# Fitting a helical minibinder to a RelE/ParE family toxin

The starting design is a 92-residue minibinder that lays its first and third helices against the target, a type II toxin-antitoxin system RelE/ParE family toxin from Hyphomicrobiales.

Target sequence: MKHRLTPKADTDIAGILRSTRKMFGPQQVLAYAKIISDGIDMVASDPNRVNCRVQDDVGAGVKSFHLEHVSARKGSASHQLFFVLKPDEDGQEEVVILSVLHDRMTPRRRLARVLRDEEVELPTASDPRR

Starting design: SEDEEEMFVEMSAWQLSYMLKLIRDNPESRKENIKSLLENMKEVAEEAKNIKDPEVRQEAKDMLRDIREEYLKEFGGEGIEDLEEIKELIDQ

Here is the predicted structure of the unmutated complex.
């Protein structure tokens, strides 16, 4: 299945790799970049795999994939991919990587703008304060 | 800018979470790593007051609360005075 990254997701990845360099040095930049790339490929190859979790409280049809599952080693990564499936111009499904977020970020807050830009319906039955 | 404020919170969250991991993984250096974590949490809490976007500011506070709660659950009352100061800074 083909995929694309939103501008938000591109910005997120650049920031993550700058942080990797600062925290762990330049050699770890390549390693973490590969983890992110492999995670995106895993989502694109099977967006319904068991490690792709439903996140409908964030937005209609939103799913997540924790990058620790690239190596199958718990704690090997601290970020998740957030994505949706959307039809492209030819009616074929494509994976849209919305964002890449650290585990401690609040997806509803971080994704609201990109979900609007991608015309994903936000949850109307759930209030962030509920 | 809004992008810079979001980046600050994201980088801070990762850095503080990594410091918490260092405490778990290095029992011999625990006291030093605890001091580092708690000092950095206070610095992040002070800087979060300067965040202009109220949603980004709230995200920073929530992140700090989560780390504080996780710390308390795992390491008990070591550094309790610092933890109370952090709580006060967050609640402002």

On helix 1, the binder's W14 sits in a pocket between a target helix and the strand residues H79 and H102, while its E2, E6 and E10 face the target's R110 and R113. Helix 3 follows the target's R104 loop, pairing acidic side chains with R104, R109 and R110.

The structures and binding effects here are a model's predictions, presumably sensible but not measured. Each variant is compared with its parent, the best design so far.

## The two helices and the target's arginines

Binder E6 rests on the target's R110 and shares a backbone hydrogen bond with it, while E70 forms a salt bridge with target R104. What does E6->I/E70->K do?

Prediction: The variant is expected to be a much weaker binder, and the model cannot place it reliably. Removing two acids and bringing a lysine toward an arginine probably spoils the charge match, though either substitution could dominate.

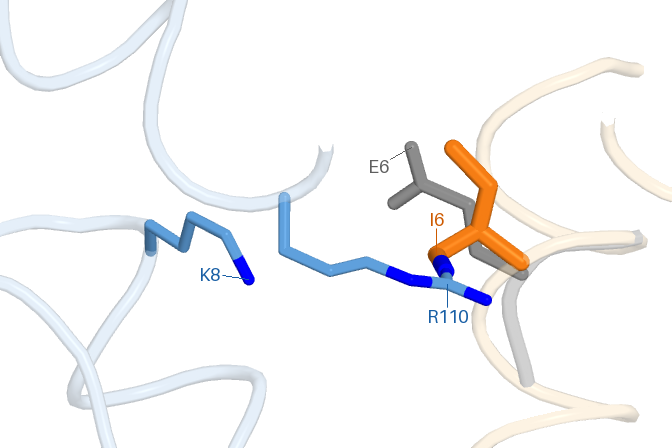
E6->I near target K8 and R110, with the old side chain gray, the new one orange and target residues blue. In every panel, a dashed line is a polar contact in that particular model; the description keeps to bonds found in a majority of the models.

Binder W14 touches the target's I16, S19, T20, M23, F24, Y32, H79 and H102, and I67 lies against its R104. How does W14->Y/I67->V fare?

Prediction: A stronger binder is expected, and it becomes the parent. Y14 gives up I16 and Y32 but hydrogen bonds to T20, while V67 still meets R104. Binder A13 now rests on target H102 and R104. An aromatic ring with a hydroxyl may suit this partly polar pocket, although the valine could contribute too.

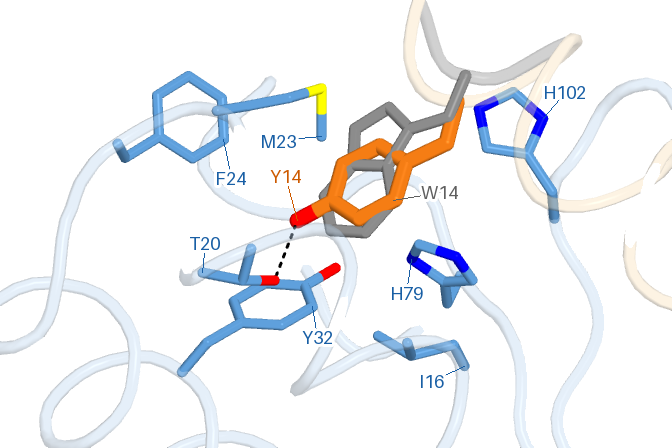
W14->Y among target I16, T20, M23, F24, Y32, H79 and H102.

In this parent, binder E10 hydrogen bonds to the target's H79 and H102 backbone and leans on H102 and M105. What follows from E10->G?

Prediction: Binding is expected to stay about the same, so the parent is kept. Glycine only grazes target M105 and R110, while binder M63 gains contact with M105. The glutamate's hydrogen bonds may merely repay the cost of shielding its charge from water.

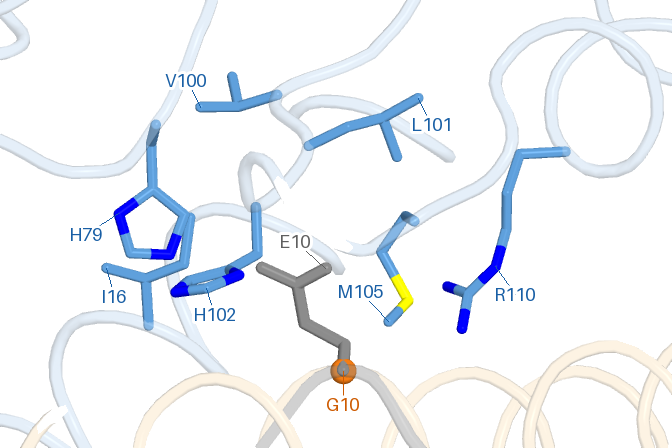
E10->G near target H79, H102, M105 and R110.

Binder A13 lies against target H102 and R104. E59 touches the target's M105, hydrogen bonds to its T106 backbone and forms a salt bridge with R110. What about A13->K/E59->D?

Prediction: This should be a far weaker binder, with no dependable placement on the target. Lysine may crowd the space beside R104 and repel it, and the shorter aspartate may fall short of E59's partners.

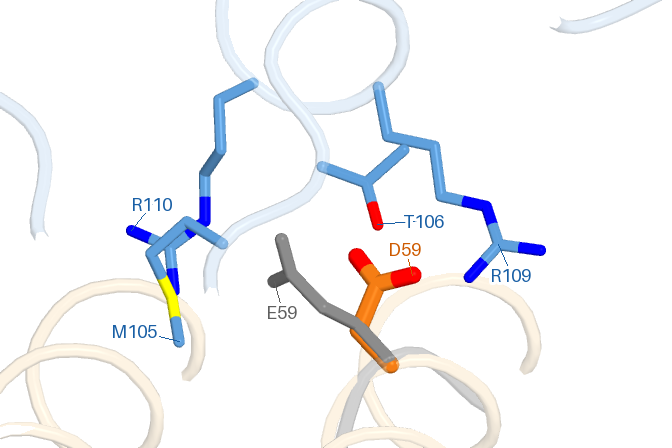
E59->D near target M105, T106, R109 and R110, with the variant overlaid on the parent's pose.

On helix 3, D66 brushes the target's R104 and V67 rests against it. What is the effect of D66->W/V67->Y?

Prediction: The model expects a much weaker binder. Both rings contact R104, but binder S17 trades its hydrogen bond to R104 for one to H102, and binder K21 approaches the like-charged target R73. The added bulk plausibly disturbs the fit around the loop.

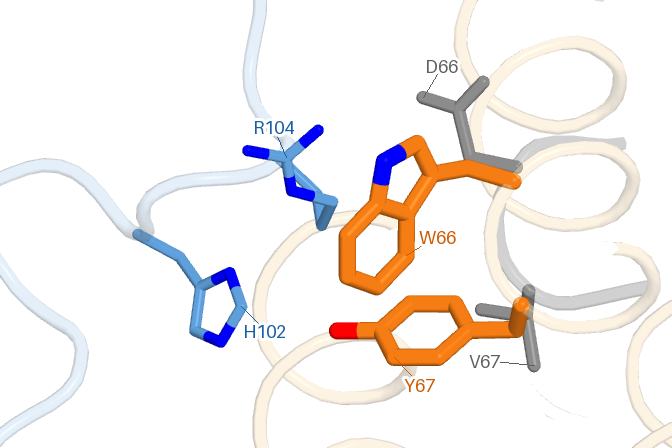
D66->W/V67->Y beside target H102 and R104.

## The pocket and its rim

Binder Y14 contacts target S19, M23, F24, H79 and H102 and hydrogen bonds to T20, while Q58 lies on target R109. How does Y14->Q/Q58->I compare?

Prediction: The variant is expected to be a weaker binder. Q14 hydrogen bonds to S19 and T20 but loses F24 and H79, and I58 keeps the R109 contact. Extra polar bonding probably cannot replace the ring's packing, though the isoleucine's share is unknown.

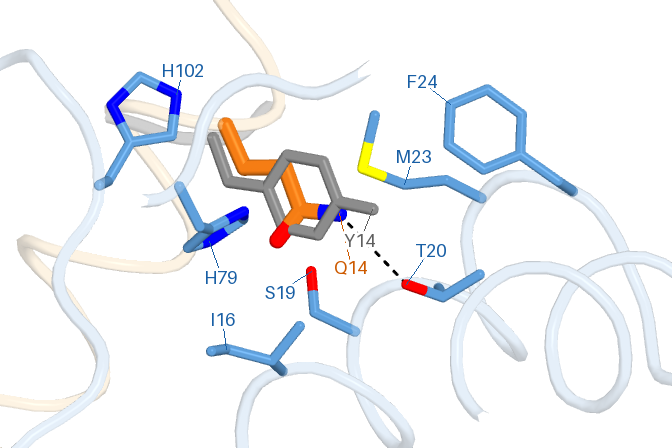
Y14->Q among target S19, T20, M23, F24, H79 and H102.

At the pocket's rim, binder Y18 leans on the target's F24. What happens with Y18->M?

Prediction: Little change in binding is expected, and the parent stays. M18 touches both M23 and F24, while binder Y14 loses F24. The rim does not appear to require an aromatic residue.

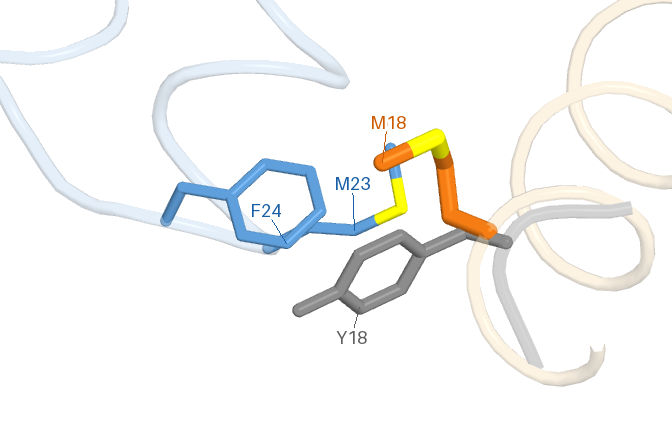
Y18->M beside target M23 and F24.

Binder M7 makes only glancing contact with target T11, G15 and R18. What does M7->S do?

Prediction: The variant should bind about as well as the parent, which is retained. Serine finds no lasting partner, suggesting that the methionine contributes little here.

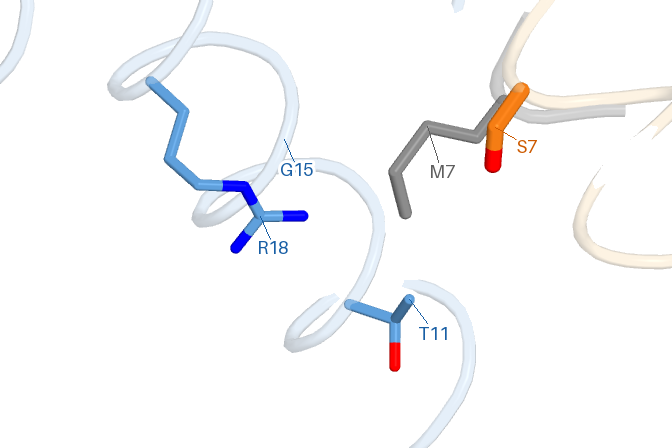
M7->S near target T11, G15 and R18.

## Along the R104 loop and the helix beyond it

Binder E59 ties helix 3 to the target's M105, T106 backbone and R110. How does E59->Y fare?

Prediction: A far weaker binder is expected. Tyrosine spreads over target M105, T106, R109 and R110 but makes neither the salt bridge nor the backbone hydrogen bond. Binder E10 also loses its hydrogen bonds to H79 and H102. Broader packing seems a poor substitute for a well-placed carboxylate.

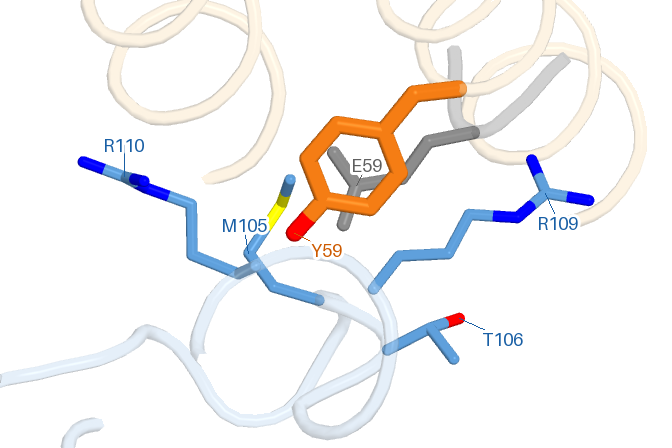
E59->Y among target M105, T106, R109 and R110.

Binder E10 contacts target H79, H102 and M105, and A13, one turn along, meets H102 and R104. What comes of E10->L/A13->H?

Prediction: The pair is expected to give a much weaker binder, whose position remains uncertain. Histidine may be too large for the alanine's space, and leucine cannot make the glutamate's hydrogen bonds. Their effects cannot be separated.

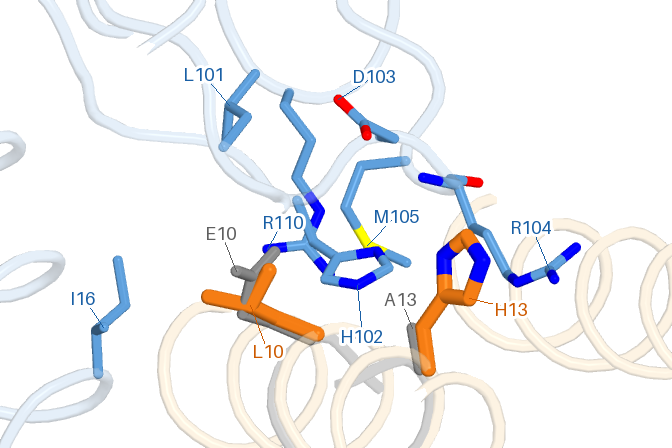
E10->L/A13->H near target H102, R104, M105 and R110, with the variant overlaid on the parent's pose.

Binder Y18 rests on target F24, and D66 only skims target R104. What about Y18->S/D66->S?

Prediction: This variant is expected to be a stronger binder and is carried forward. S18 still touches F24, and S66 hydrogen bonds to R104. That bond is a plausible source of the gain, but the smaller rim residue may help as well. Binder E10 now pairs with target R110 while lying close to the like-charged D12.

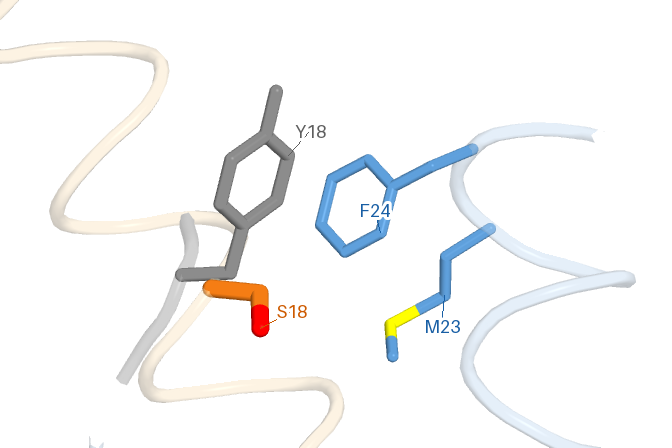
Y18->S beside target M23 and F24.

Binder E2 forms a salt bridge with the target's R113, and V9 sits on its M105. What is the effect of E2->R/V9->D?

Prediction: The model points to a much weaker binder. Neither new residue keeps a steady contact, the binder shifts, and its D3 and E6 lose target R113 and R110, respectively. Likely causes are a charge placed against nonpolar M105, an arginine facing arginines, or both.

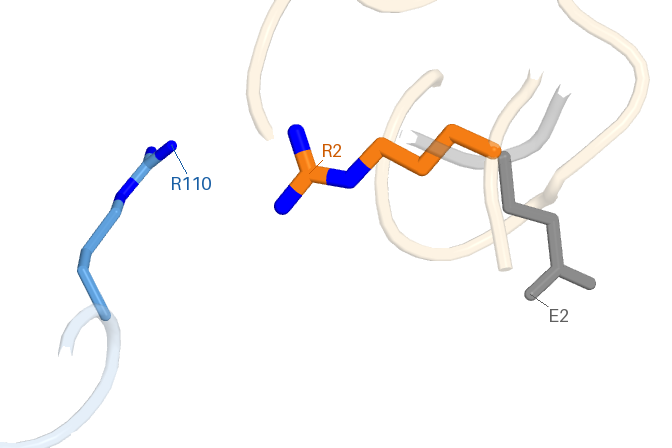
E2->R near target R110, with the parent overlaid on the variant's pose.

In the current parent, E59 lies against target R109 and forms a salt bridge with R110. What does E59->H do?

Prediction: It is expected to be a far weaker binder. Histidine touches target M105, R109 and R110 without the salt bridge. As with tyrosine, the missing negative charge is the likely problem.

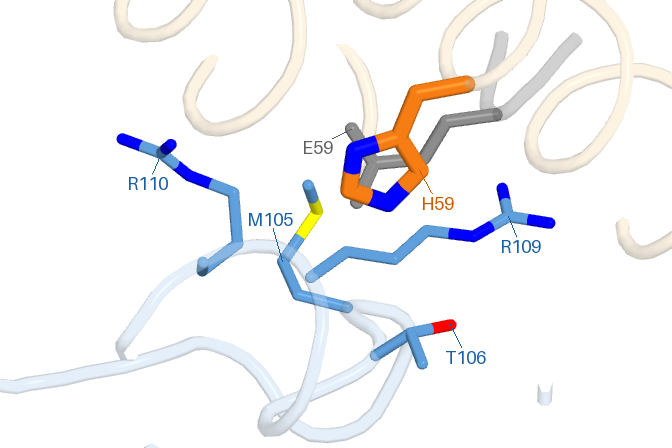
E59->H among target M105, T106, R109 and R110.

Binder A13 now rests on target R104 alone. How does A13->I compare?

Prediction: A much weaker binder is expected. The binder adopts another pose, in which I13 has no stable target contact. Together with the lysine and histidine variants, this suggests room for only a small side chain.

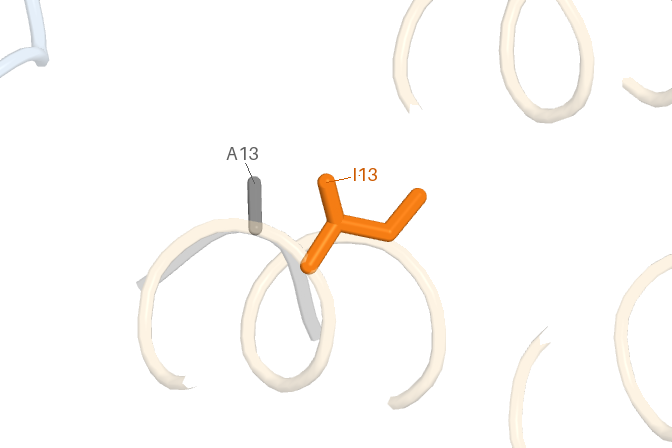
A13->I with the parent overlaid on the variant's pose and no target residue near enough to draw.

Near the start of helix 1, E2 pairs with the target's R113. What happens with E2->I?

Prediction: Binding should be essentially unchanged, and the parent stands. Isoleucine just brushes R113. This salt bridge seems dispensable, perhaps because binder D3 also pairs with that arginine.

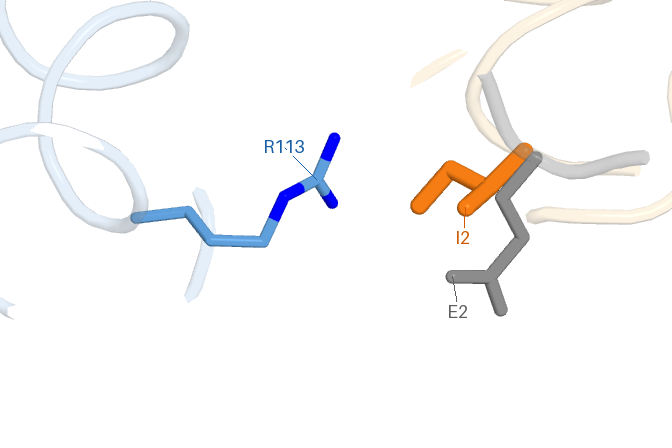
E2->I beside target R113.

## The middle of helix 1

In the parent carrying S18 and S66, E10 touches target M105, hydrogen bonds to the H102 backbone and pairs with R110, close to the acidic D12. What does E10->G do in this setting?

Prediction: The variant is expected to be a stronger binder and takes over as parent. Glycine makes only faint contacts, but binder A13 moves from target R104 to H102, and binder E59 regains M105 and the T106 backbone hydrogen bond. Relief of repulsion from D12 may explain the gain: the earlier parent, where glycine changed little, lacked that close approach.

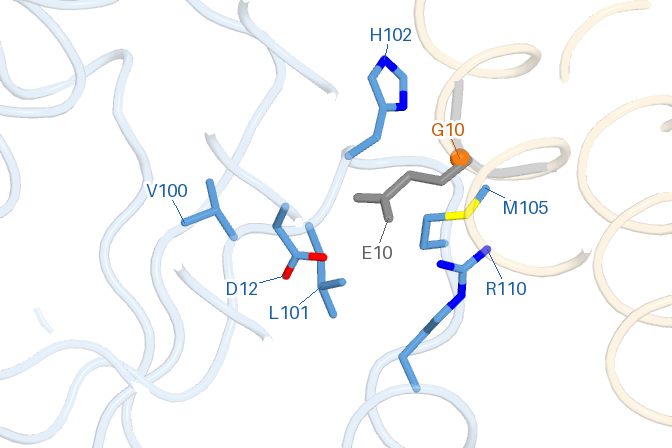
E10->G near target D12, H102, M105 and R110.

Binder Y14 contacts target I16, S19, M23, H79 and H102 and hydrogen bonds to T20, while K21 grazes target G75. What follows from Y14->W/K21->E?

Prediction: The result is expected to be a far weaker binder. Tryptophan adds F24 and Y32 but loses the T20 hydrogen bond, binder M11 leaves target I16, and E21 finds no steady partner. This fits a preference for tyrosine, though the charge reversal may also matter.

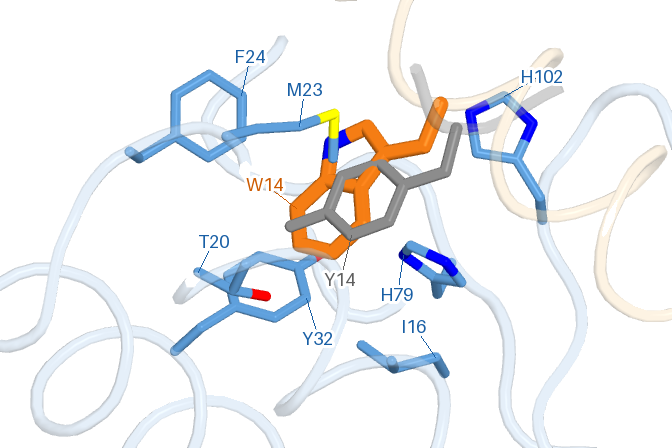
Y14->W among target I16, T20, M23, F24, Y32, H79 and H102.

Binder G10 skims target H102, M105 and R110, and S66 makes side-chain and backbone hydrogen bonds with target R104. How does G10->A/S66->A fare?

Prediction: The model again expects a much weaker binder. A10 settles on M105, while A66 hardly reaches R104. Losing the serine's hydrogen bonds is a likely cause, although the added methyl at position 10 cannot be ruled out.

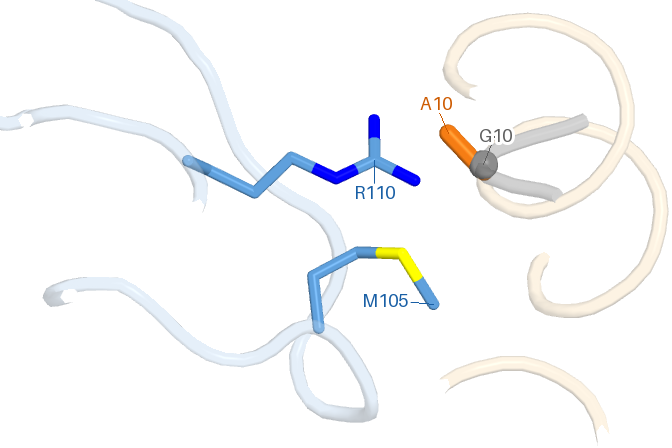
G10->A beside target M105 and R110.

Binder E6 lies on target R110 and shares a backbone hydrogen bond with it, and G10 lightly touches target H102, M105 and R110. What about E6->D/G10->Y?

Prediction: An about equally strong binder is expected, and the parent is kept. The pose differs, however, with Y10 on M105 and R110 and D6 out of steady contact. The new packing may offset the loss, but it does not show that tyrosine fits the parent's pose.

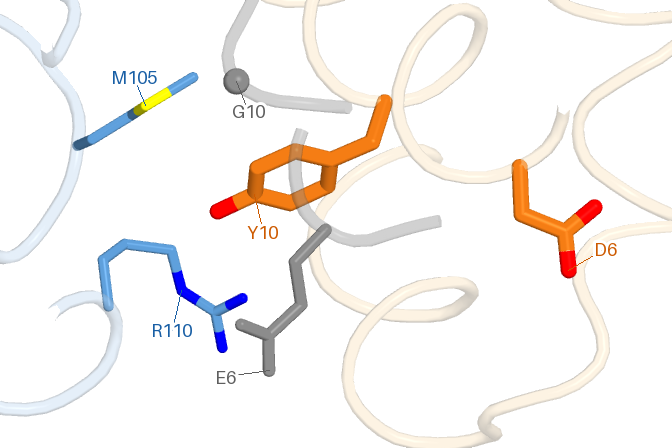
E6->D/G10->Y near target M105 and R110, with the parent overlaid on the variant's pose.

## What this target wants

The best design carries E10->G/W14->Y/Y18->S/D66->S/I67->V. It is expected to be a much stronger binder than the starting design, and its interface is modelled with confidence.

Final design: SEDEEEMFVGMSAYQLSSMLKLIRDNPESRKENIKSLLENMKEVAEEAKNIKDPEVRQEAKDMLRSVREEYLKEFGGEGIEDLEEIKELIDQ

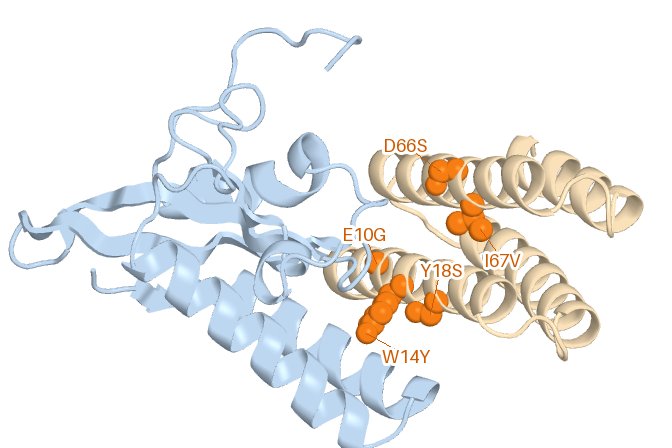
The final complex, with the target pale blue, the binder pale orange and side chains that differ from the start as orange spheres.

On helix 1, the predictions favor tyrosine at position 14, filling the pocket and hydrogen bonding to target T20, and a small alanine at 13, against target H102. Glycine is favored at 10 once S18 and S66 are present. Binder V9 covers target M105, while positions 2, 7 and 18 appear tolerant.

On helix 3, they favor glutamate at 59, reaching the target's R110 and T106 backbone. Around target R104, the preferred set is serine at 66, valine at 67 and glutamate at 70, with binder S17 adding a hydrogen bond from helix 1. Those choices, like tyrosine at 14, rest on paired substitutions and are less certain individually.

The predictions argue against enlarging position 13, replacing E59 with a ring, or putting large aromatics at both 66 and 67. More tentatively, they discourage a charge at 9, positive residues facing the target's arginines, and an acid close to target D12.